# Mutating a nanobody against a HEAT repeat domain-containing protein

Target, a HEAT repeat domain-containing protein from Pseudomonadota (possibly a single domain of it): MSTLGEILDQLHDRAQVYQILAESGDLVLMSRLDQIAVETEADVREIALGAVRAFTASADAEAWVRLIGRIQDSQSPAGACLGEMITWSMKQ

Starting nanobody (VHH, 119 residues): QVQLVESGGGLVQAGGSLRLSCAASGSIGFFNLMGWYRQAPGKQRELVATITESGSTKYADSVKGRFTISRDNAKNTVYLQMNSLKPEDTAVYYCRHVAVTLPGVNTYWGQGTQVTVSS

Modelled complex:
């Protein structure tokens, strides 16, 4: 049920990023974000917002269809959405 | 492959200014940390300045107030404006990009550009 706008409104600090991903159970991605934050000297919130911006600026129709499918299949739509956008951005 | 090309080094009198540029070619991922390091003869390479994707900056104490790091994301380029240069700033300056790519985080270094500050 969460929309992209709701995710962006909720990303006030790193705790919110972790909370959203933890609700979806994506502990591997949370661990990777910790490593990225250390290596890039950036807050996890900055990285998550960067991934959302990259997705919205550059993702093609196939990527958007895949995102929608992941959200529909999940009990945690916000986590699925954020997780997919970060994962997509890492592959680019 | 990412390639980093520095430019802007040279010889300058103490008190003068130089502007270094470092352009990246190729894919650098969706998020990166850009920075400048320097190495004087007989010394270890040391941090000069970094700038995050969102624009947050960090400076070595020895250059605060004199050097300014900036970036142009559209050109994948990082700059270092060096004012009030001192002989102690003489070194080879290297740019560094830390980029998020698959499968993880990659670090890229430039070849270096010489900065010489004479008395």
């Amino acid at each position: 049920m969460s929309t992209l706008g709701e995710i962006l409104d909720q990303l006030h600090d790193r705790a919110q990023v972790y909370q959203i991903l933890a609700e979806s159970g994506d502990l591997v991605l949370m661990s990777r974000l910790d490593q990225i934050a250390v290596e890039t000297e950036a807050d996890v919130r900055e990285i998550a917002l960067g991934a959302v911006r990259a997705f919205t600026a550059s993702a093609d129709a196939e990527a958007w269809v895949r995102l929608i499918g992941r959200i529909q299949d999940s009990q945690s739509p916000a986590g699925a959405c954020l997780g997919e956008m970060i994962t997509w951005s890492m592959k680019q | 492959q990412v390639q980093l090309v520095e430019s802007g080094g040279g010889l300058v009198q103490a008190g003068g200014s130089l502007r270094l540029s470092c352009a990246a070619s190729g894919s650098i991922g969706f998020f990166n940390l850009m920075g400048w390091y320097r190495q004087a003869p007989g010394k270890q390479r040391e941090l000069v300045a970094t700038i995050t994707e969102s624009g947050s900056t960090k400076y070595a104490d020895s250059v605060k107030g004199r050097f300014t790091i900036s970036r142009d994301n559209a050109k994948n380029t990082v700059y270092l404006q060096m004012n009030s240069l001192k002989p102690e700033d003489t070194a080879v300056y290297y740019c560094r990009h830390v980029a998020v790519t698959l499968p993880g985080v990659n670090t890229y270094w430039g070849q270096g550009t010489q900065v010489t500050v004479s008395s």

The site on the target was mostly helical, made up of I36, E39 and T40, then E46, I47, G50, A51, R53 and A54, and finally S89, M90 and K91. Loop residues E41, A42 and Q92 completed it. Numbering runs sequentially along each chain, without an antibody scheme.

All structures and outcomes here were computed, with each effect taken from a comparison of predicted interfaces and none from experiment. Every step mutated the template, meaning the best design up to that point, and was judged against it. The first template was the starting nanobody, which could not be placed reliably on the target.

## The binder's CDR loops

Step 1, S27G+F30Y+T101S, gave a predicted loss. It removed a side chain and added an aromatic hydroxyl in CDR1, and trimmed a methyl group in CDR3. Neither version had a dependable pose, so no contacts could explain the result, and the template stayed as it was.

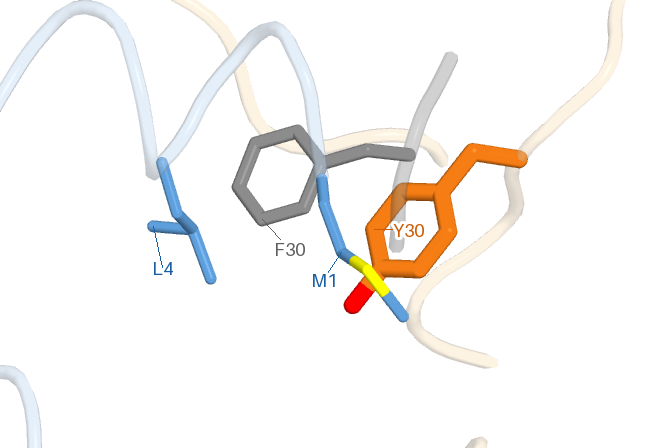
F30Y near target M1 and L4, with the old binder laid onto the new pose, the old side chain in gray, the new one in orange and target residues in blue. Dashes in these pictures mark polar contacts in a single prediction; the description keeps to bonds found in a majority of the models.

Step 2 tried V100L in CDR3, and the outcome was another predicted loss. Leucine added a carbon and reached farther than valine, but the binder's placement remained too uncertain to say what it met.

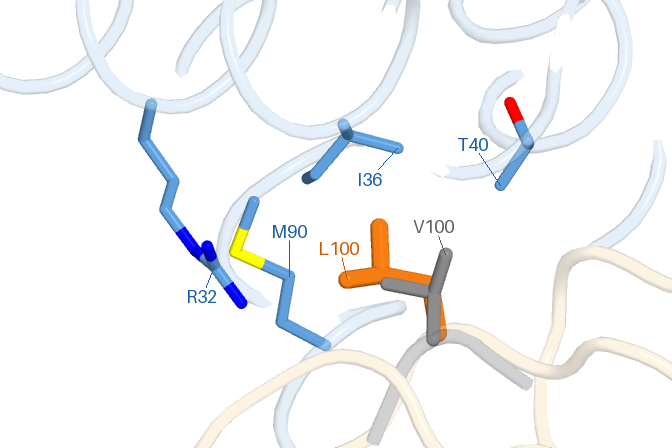
V100L with target R32, I36, T40 and M90.

In step 3, E53D in CDR2 also came out as a predicted loss. The mutation kept the negative charge on a shorter side chain. Without a settled pose, this said little about which acid would suit a docked binder.

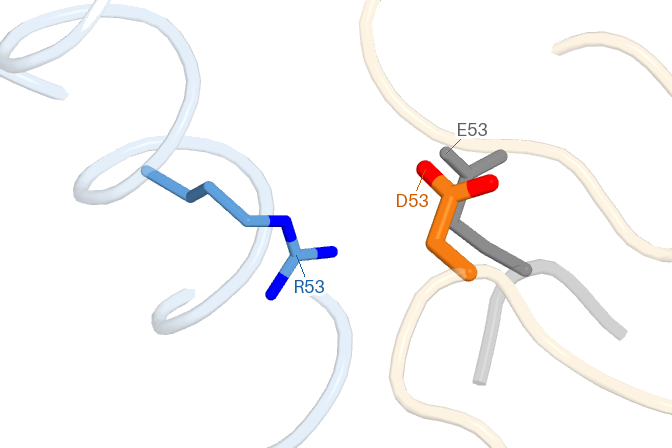
Binder mutation E53D with target R53.

Step 4 took F30Y alone, for a predicted loss. Adding a hydroxyl to this CDR1 ring was not enough to give the nanobody a defined place on the target, and the starting sequence remained the template.

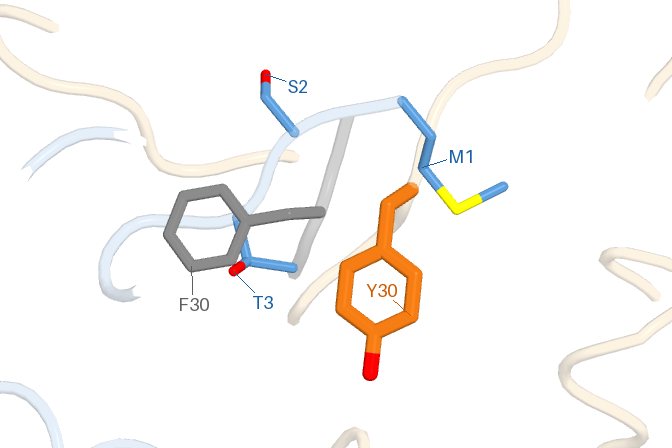
F30Y near target M1, S2 and T3, with the old binder laid onto the new pose.

Step 5 combined F30W+L102W+N106S and produced a predicted gain. A credible pose now appeared. In CDR1, binder W30 lay against target I47, G50, A51, S89 and M90 and hydrogen-bonded to the backbone of S89. In CDR3, W102 rested on target R32, M90 and K91, while S106 had no lasting contact.

Glycine and alanine leave room on a helix surface for a broad ring, and tryptophan also carries an NH that can donate to a backbone carbonyl. That made W30 a plausible anchor, although this step could not separate the three mutations. All three entered the template.

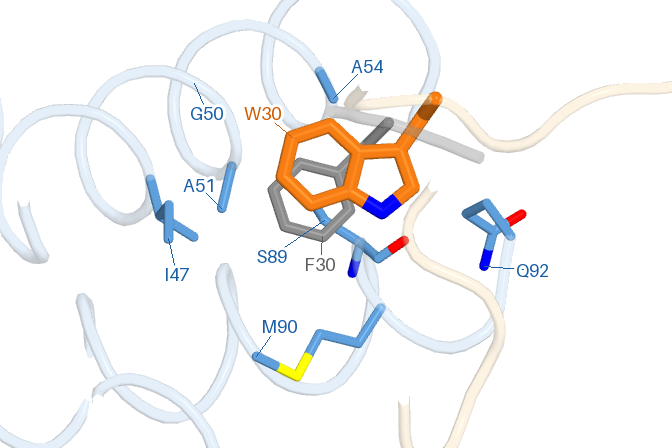
F30W with target I47, G50, A51, A54, S89, M90 and Q92.

## CDR3 near target K91 and I36

Step 6, W102R, brought a further predicted gain. The tryptophan had touched target R32, M90 and K91, whereas the arginine kept only K91. Elsewhere, binder W30 traded target G50 for I36, V105 moved from target I36 to T40, and L33 eased away from T40.

An arginine beside a lysine offers no obvious charge advantage, so the contacts did not readily explain the gain. A flexible, water-friendly side chain may have suited this edge better than a rigid ring. R102 was carried forward, showing that the pose did not depend on a tryptophan there.

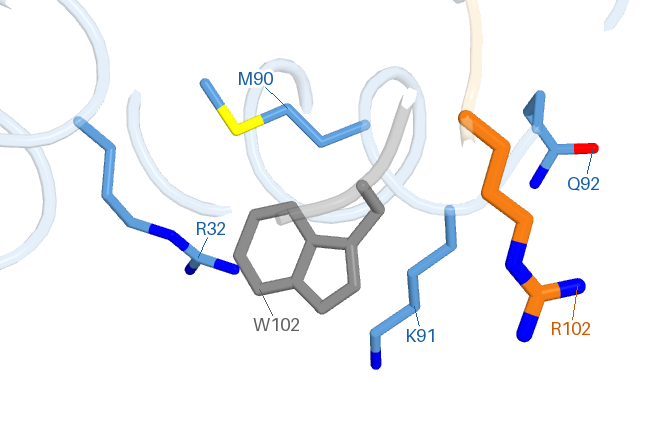
W102R with target R32, M90, K91 and Q92.

With V100I, step 7 took a large predicted loss. Isoleucine touched target I36 just as valine had. Around it, binder W30 shifted from target I36 back to G50, and V105 regained I36. These were modest changes for so large an effect, though the extra methyl group may have crowded a close fit.

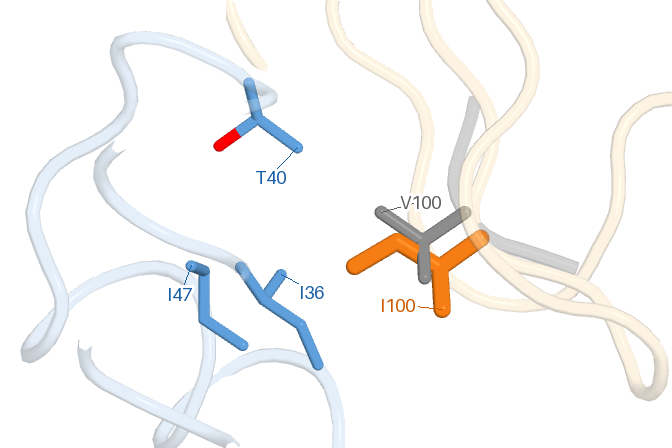
V100I with target I36, T40 and I47.

Step 8 returned to V100L, now on the docked template, and the predicted loss was again large. Leucine reached target T40 as well as I36, and binder W30 once more exchanged I36 for G50. Both larger side chains had fared poorly despite their different branching, which suggested a size limit at binder position 100. Valine stayed.

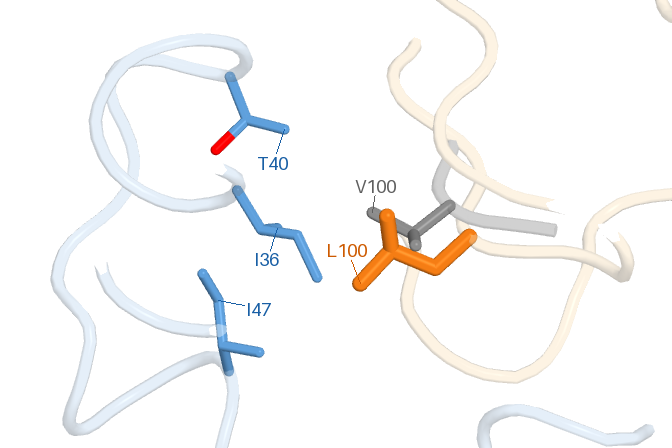
V100L with target I36, T40 and I47.

## Around target T40 and the adjoining loop

Step 9 made L33I in CDR1, a predicted gain. Leucine had only grazed target T40 and A42, while isoleucine sat firmly against T40. Binder W30 recovered target G50, and K58 in CDR2 formed a hydrogen bond to the backbone of target E41, although binder S56 lost its bond to target E46.

Isoleucine branches right next to the backbone, which probably put its bulk where the methyl group of target T40 could meet it. I33 joined the template.

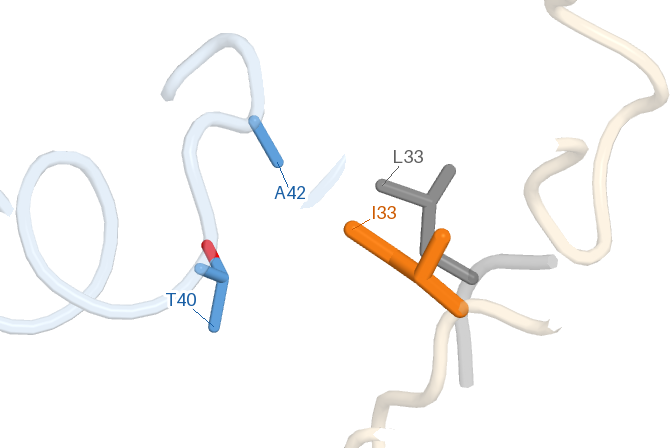
L33I with target T40 and A42.

A predicted loss followed from I33M in step 10. Methionine only brushed target T40, binder V105 lost its hold on that residue too, and W30 left target I36. A restored hydrogen bond from binder S56 to target E46 and a salt bridge from binder R96 to target E41 did not make up for it. Like leucine, methionine lacks the early branch, which fitted the idea that shape mattered here. Isoleucine was kept.

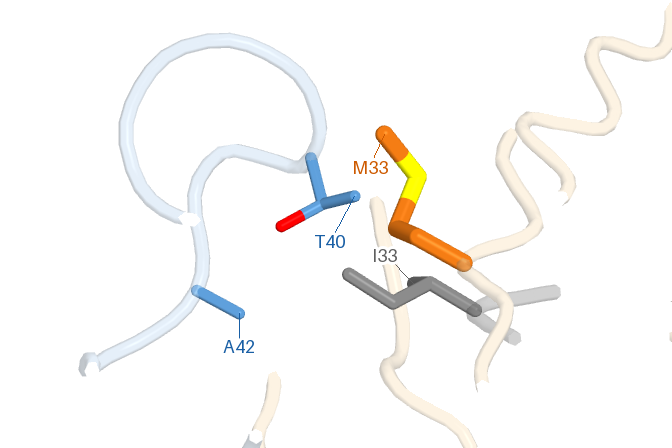
I33M with target T40 and A42.

Step 11, W30G+V98T+R102S, ended in a large predicted loss. The binder no longer had a reliable pose. Previously, W30 had covered target I36, I47, G50, A51, S89 and M90 and bonded to the S89 backbone, while V98 in CDR3 had rested on target T40 and R102 on target K91.

Glycine removed the whole ring, threonine made a nonpolar contact partly polar, and serine shortened the reach toward K91. Losing the tryptophan was the likeliest cause, but the mutations were not tested separately. None was retained.

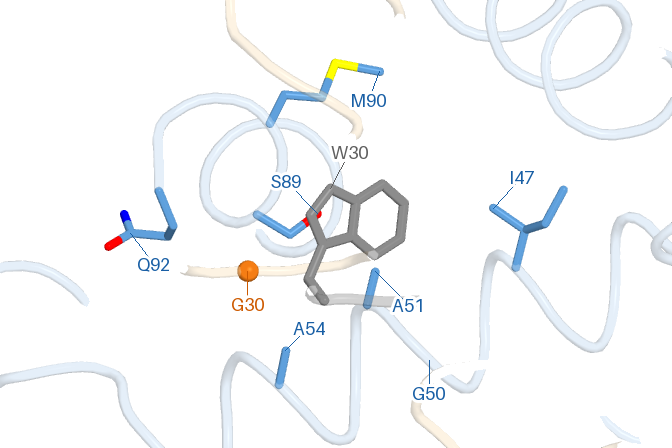
W30G with target I47, G50, A51, A54, S89, M90 and Q92.

Step 12 tested V98A and left the prediction essentially level. Alanine still reached target T40, so a methyl group appeared sufficient. Binder I33 picked up target A42, and framework residue Y37 both leaned on and hydrogen-bonded to target E41. In exchange, binder W30 lost target I36, T52 lost its bond to target E46, and K58 lost its bond to the E41 backbone. These changes seemed to cancel, and the template kept V98.

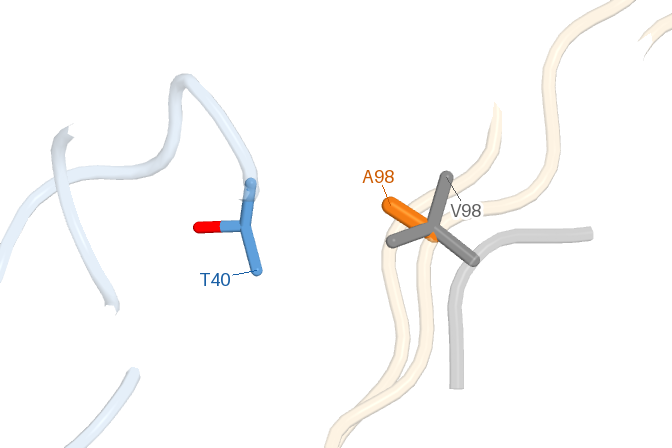
V98A with target T40.

## The target's E46–R53 helix and C-terminal end

Step 13 introduced E53D+S54Y+K58N+T101F, and a large predicted loss resulted. In CDR2, binder E53 had just touched target R53 and K58 had bonded to the target E41 backbone, but neither replacement held a contact. Binder S54 had hydrogen-bonded to target E46. Its tyrosine replacement bonded to both the side chain and backbone of E46 and lay along target E46, L49 and R53.

In CDR3, T101 had only skimmed target M90 and Q92, whereas F101 settled on I47, A51, S89 and M90, the surface W30 had occupied. The pose shifted, with binder W30 leaving target I36, I47 and G50 for target S58 and Q92. Competition between the two rings was a reasonable reading, though the other mutations could have contributed. The template was unchanged.

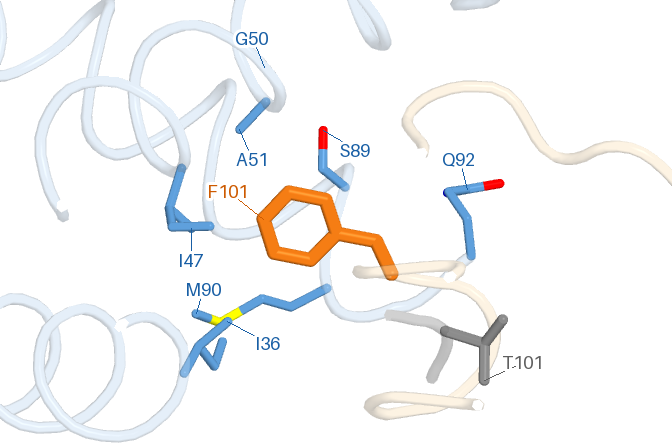
T101F with target I36, I47, G50, A51, S89, M90 and Q92.

T101S on its own, in step 14, made no appreciable predicted difference. Serine still grazed target Q92 and gave up only the faint contact with M90. The threonine methyl apparently contributed little, and the mutation was not adopted at this step.

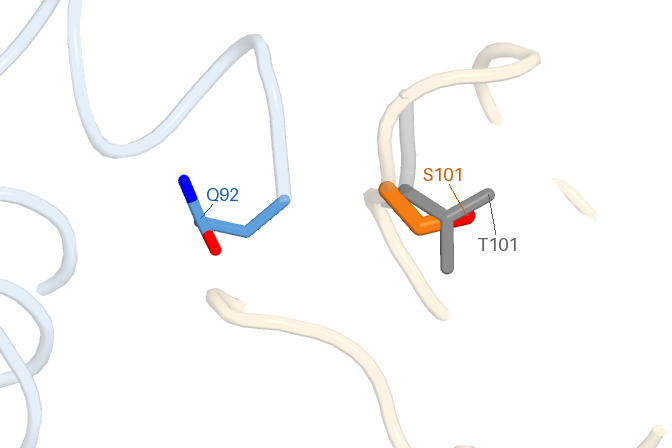
T101S with target Q92.

For step 15, F31Y+T52Y+S56L+V105T, the result was a predicted loss. In CDR1, F31 had packed against target T40, A42, E46 and I47. Y31 kept E46 and I47, added G50 and hydrogen-bonded to E46, but left T40 and A42. Binder Y52 replaced threonine's bond to target E46 with one to the E41 backbone and leaned on A42 and E46. Binder L56, like the serine before it, hardly reached E46. Binder T105 gained a bond to target E39 but lost valine's contact with T40.

Meanwhile, the backbone bonds from binder W30 to target S89 and from binder K58 to target E41 disappeared. New hydroxyl bonds, which must compete with water, probably failed to repay that and the lost packing on T40. No single mutation could be blamed, and all were dropped.

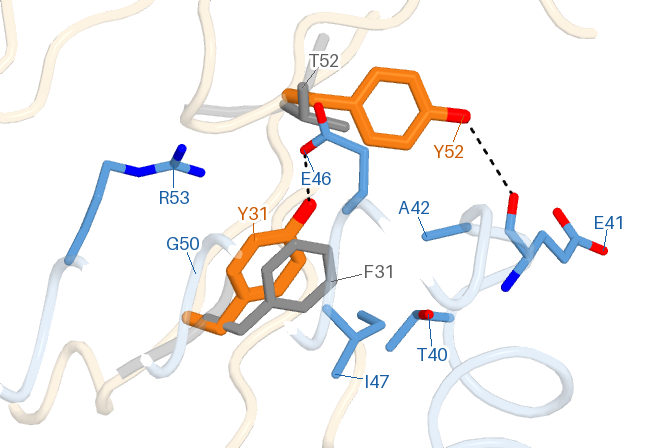
F31Y and T52Y with target T40, E41, A42, E46, I47, G50 and R53.

Step 16, E53D+V98A+T101S+P103L, delivered a predicted gain. Binder D53 formed a salt bridge with target R53, which glutamate had only brushed. A98 kept the contact with target T40, S101 stayed lightly against target M90 and Q92, and CDR3 position 103 had no persistent contact as either proline or leucine. Binder W30 exchanged target I36 for Q92, I33 reached target A42, and Y37 bonded to target E41. Binder T52 and S54 lost their bonds to target E46.

V98A and T101S had each been neutral alone, which pointed toward the salt bridge or a change in loop shape after proline was removed. Neither was isolated on this template, and D53 had made no such bridge in step 13. All four mutations were kept.

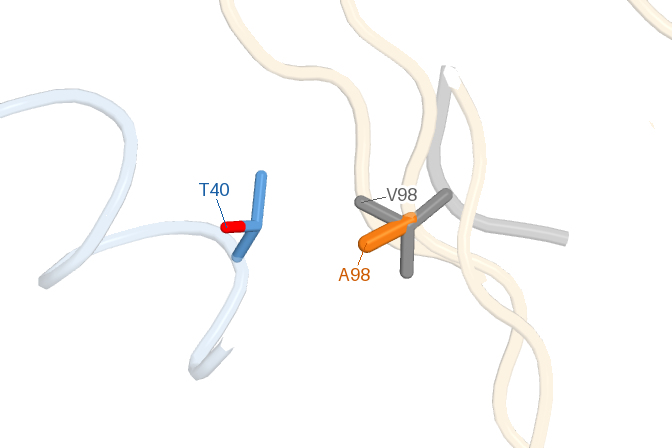
V98A with target T40.

## What the target wants from a binder

The best design came from step 16 and carried F30W+L33I+E53D+V98A+T101S+L102R+P103L+N106S. It had a confidently modelled interface and represented a large predicted gain over the start.

Final sequence: QVQLVESGGGLVQAGGSLRLSCAASGSIGWFNIMGWYRQAPGKQRELVATITDSGSTKYADSVKGRFTISRDNAKNTVYLQMNSLKPEDTAVYYCRHAAVSRLGVSTYWGQGTQVTVSS

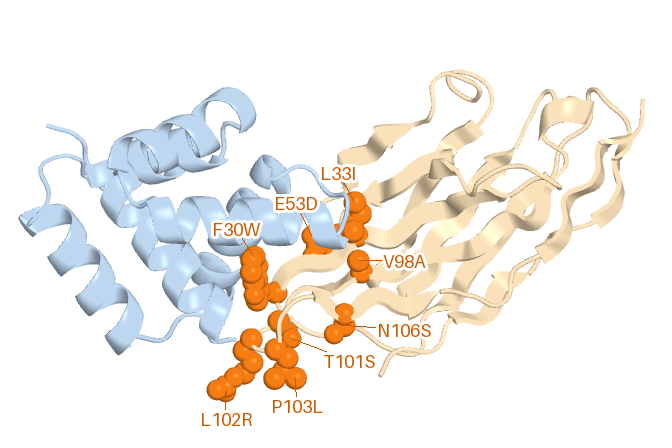
The whole final complex, with the target in pale blue, the binder in pale orange and the side chains that differ from the start as orange spheres.

The predictions favored a tryptophan at binder position 30, lying across target I47, G50, A51 and M90 and bonded to the S89 backbone, with F31 beside it on target A42, E46 and I47. Compact nonpolar side chains suited the target surface from I36 to A42: isoleucine at binder 33, valine or alanine at 98, and valine at 100 and 105.

Polar residues lined that core in the final model. Binder Y37 bonded to target E41, R96 to the backbone of target E39 and T40, and S56 to target E46, while binder D53 paired with target R53. Arginine was preferred to tryptophan at binder 102, beside target K91 and Q92, and either serine or threonine served at 101.

The clearest things to avoid were a larger side chain at binder 100 and leucine or methionine at 33. With less certainty, since the mutations came in groups, the predictions also argued against removing W30, placing a competing ring at 101, or trading nonpolar packing around target T40 for extra hydroxyl groups.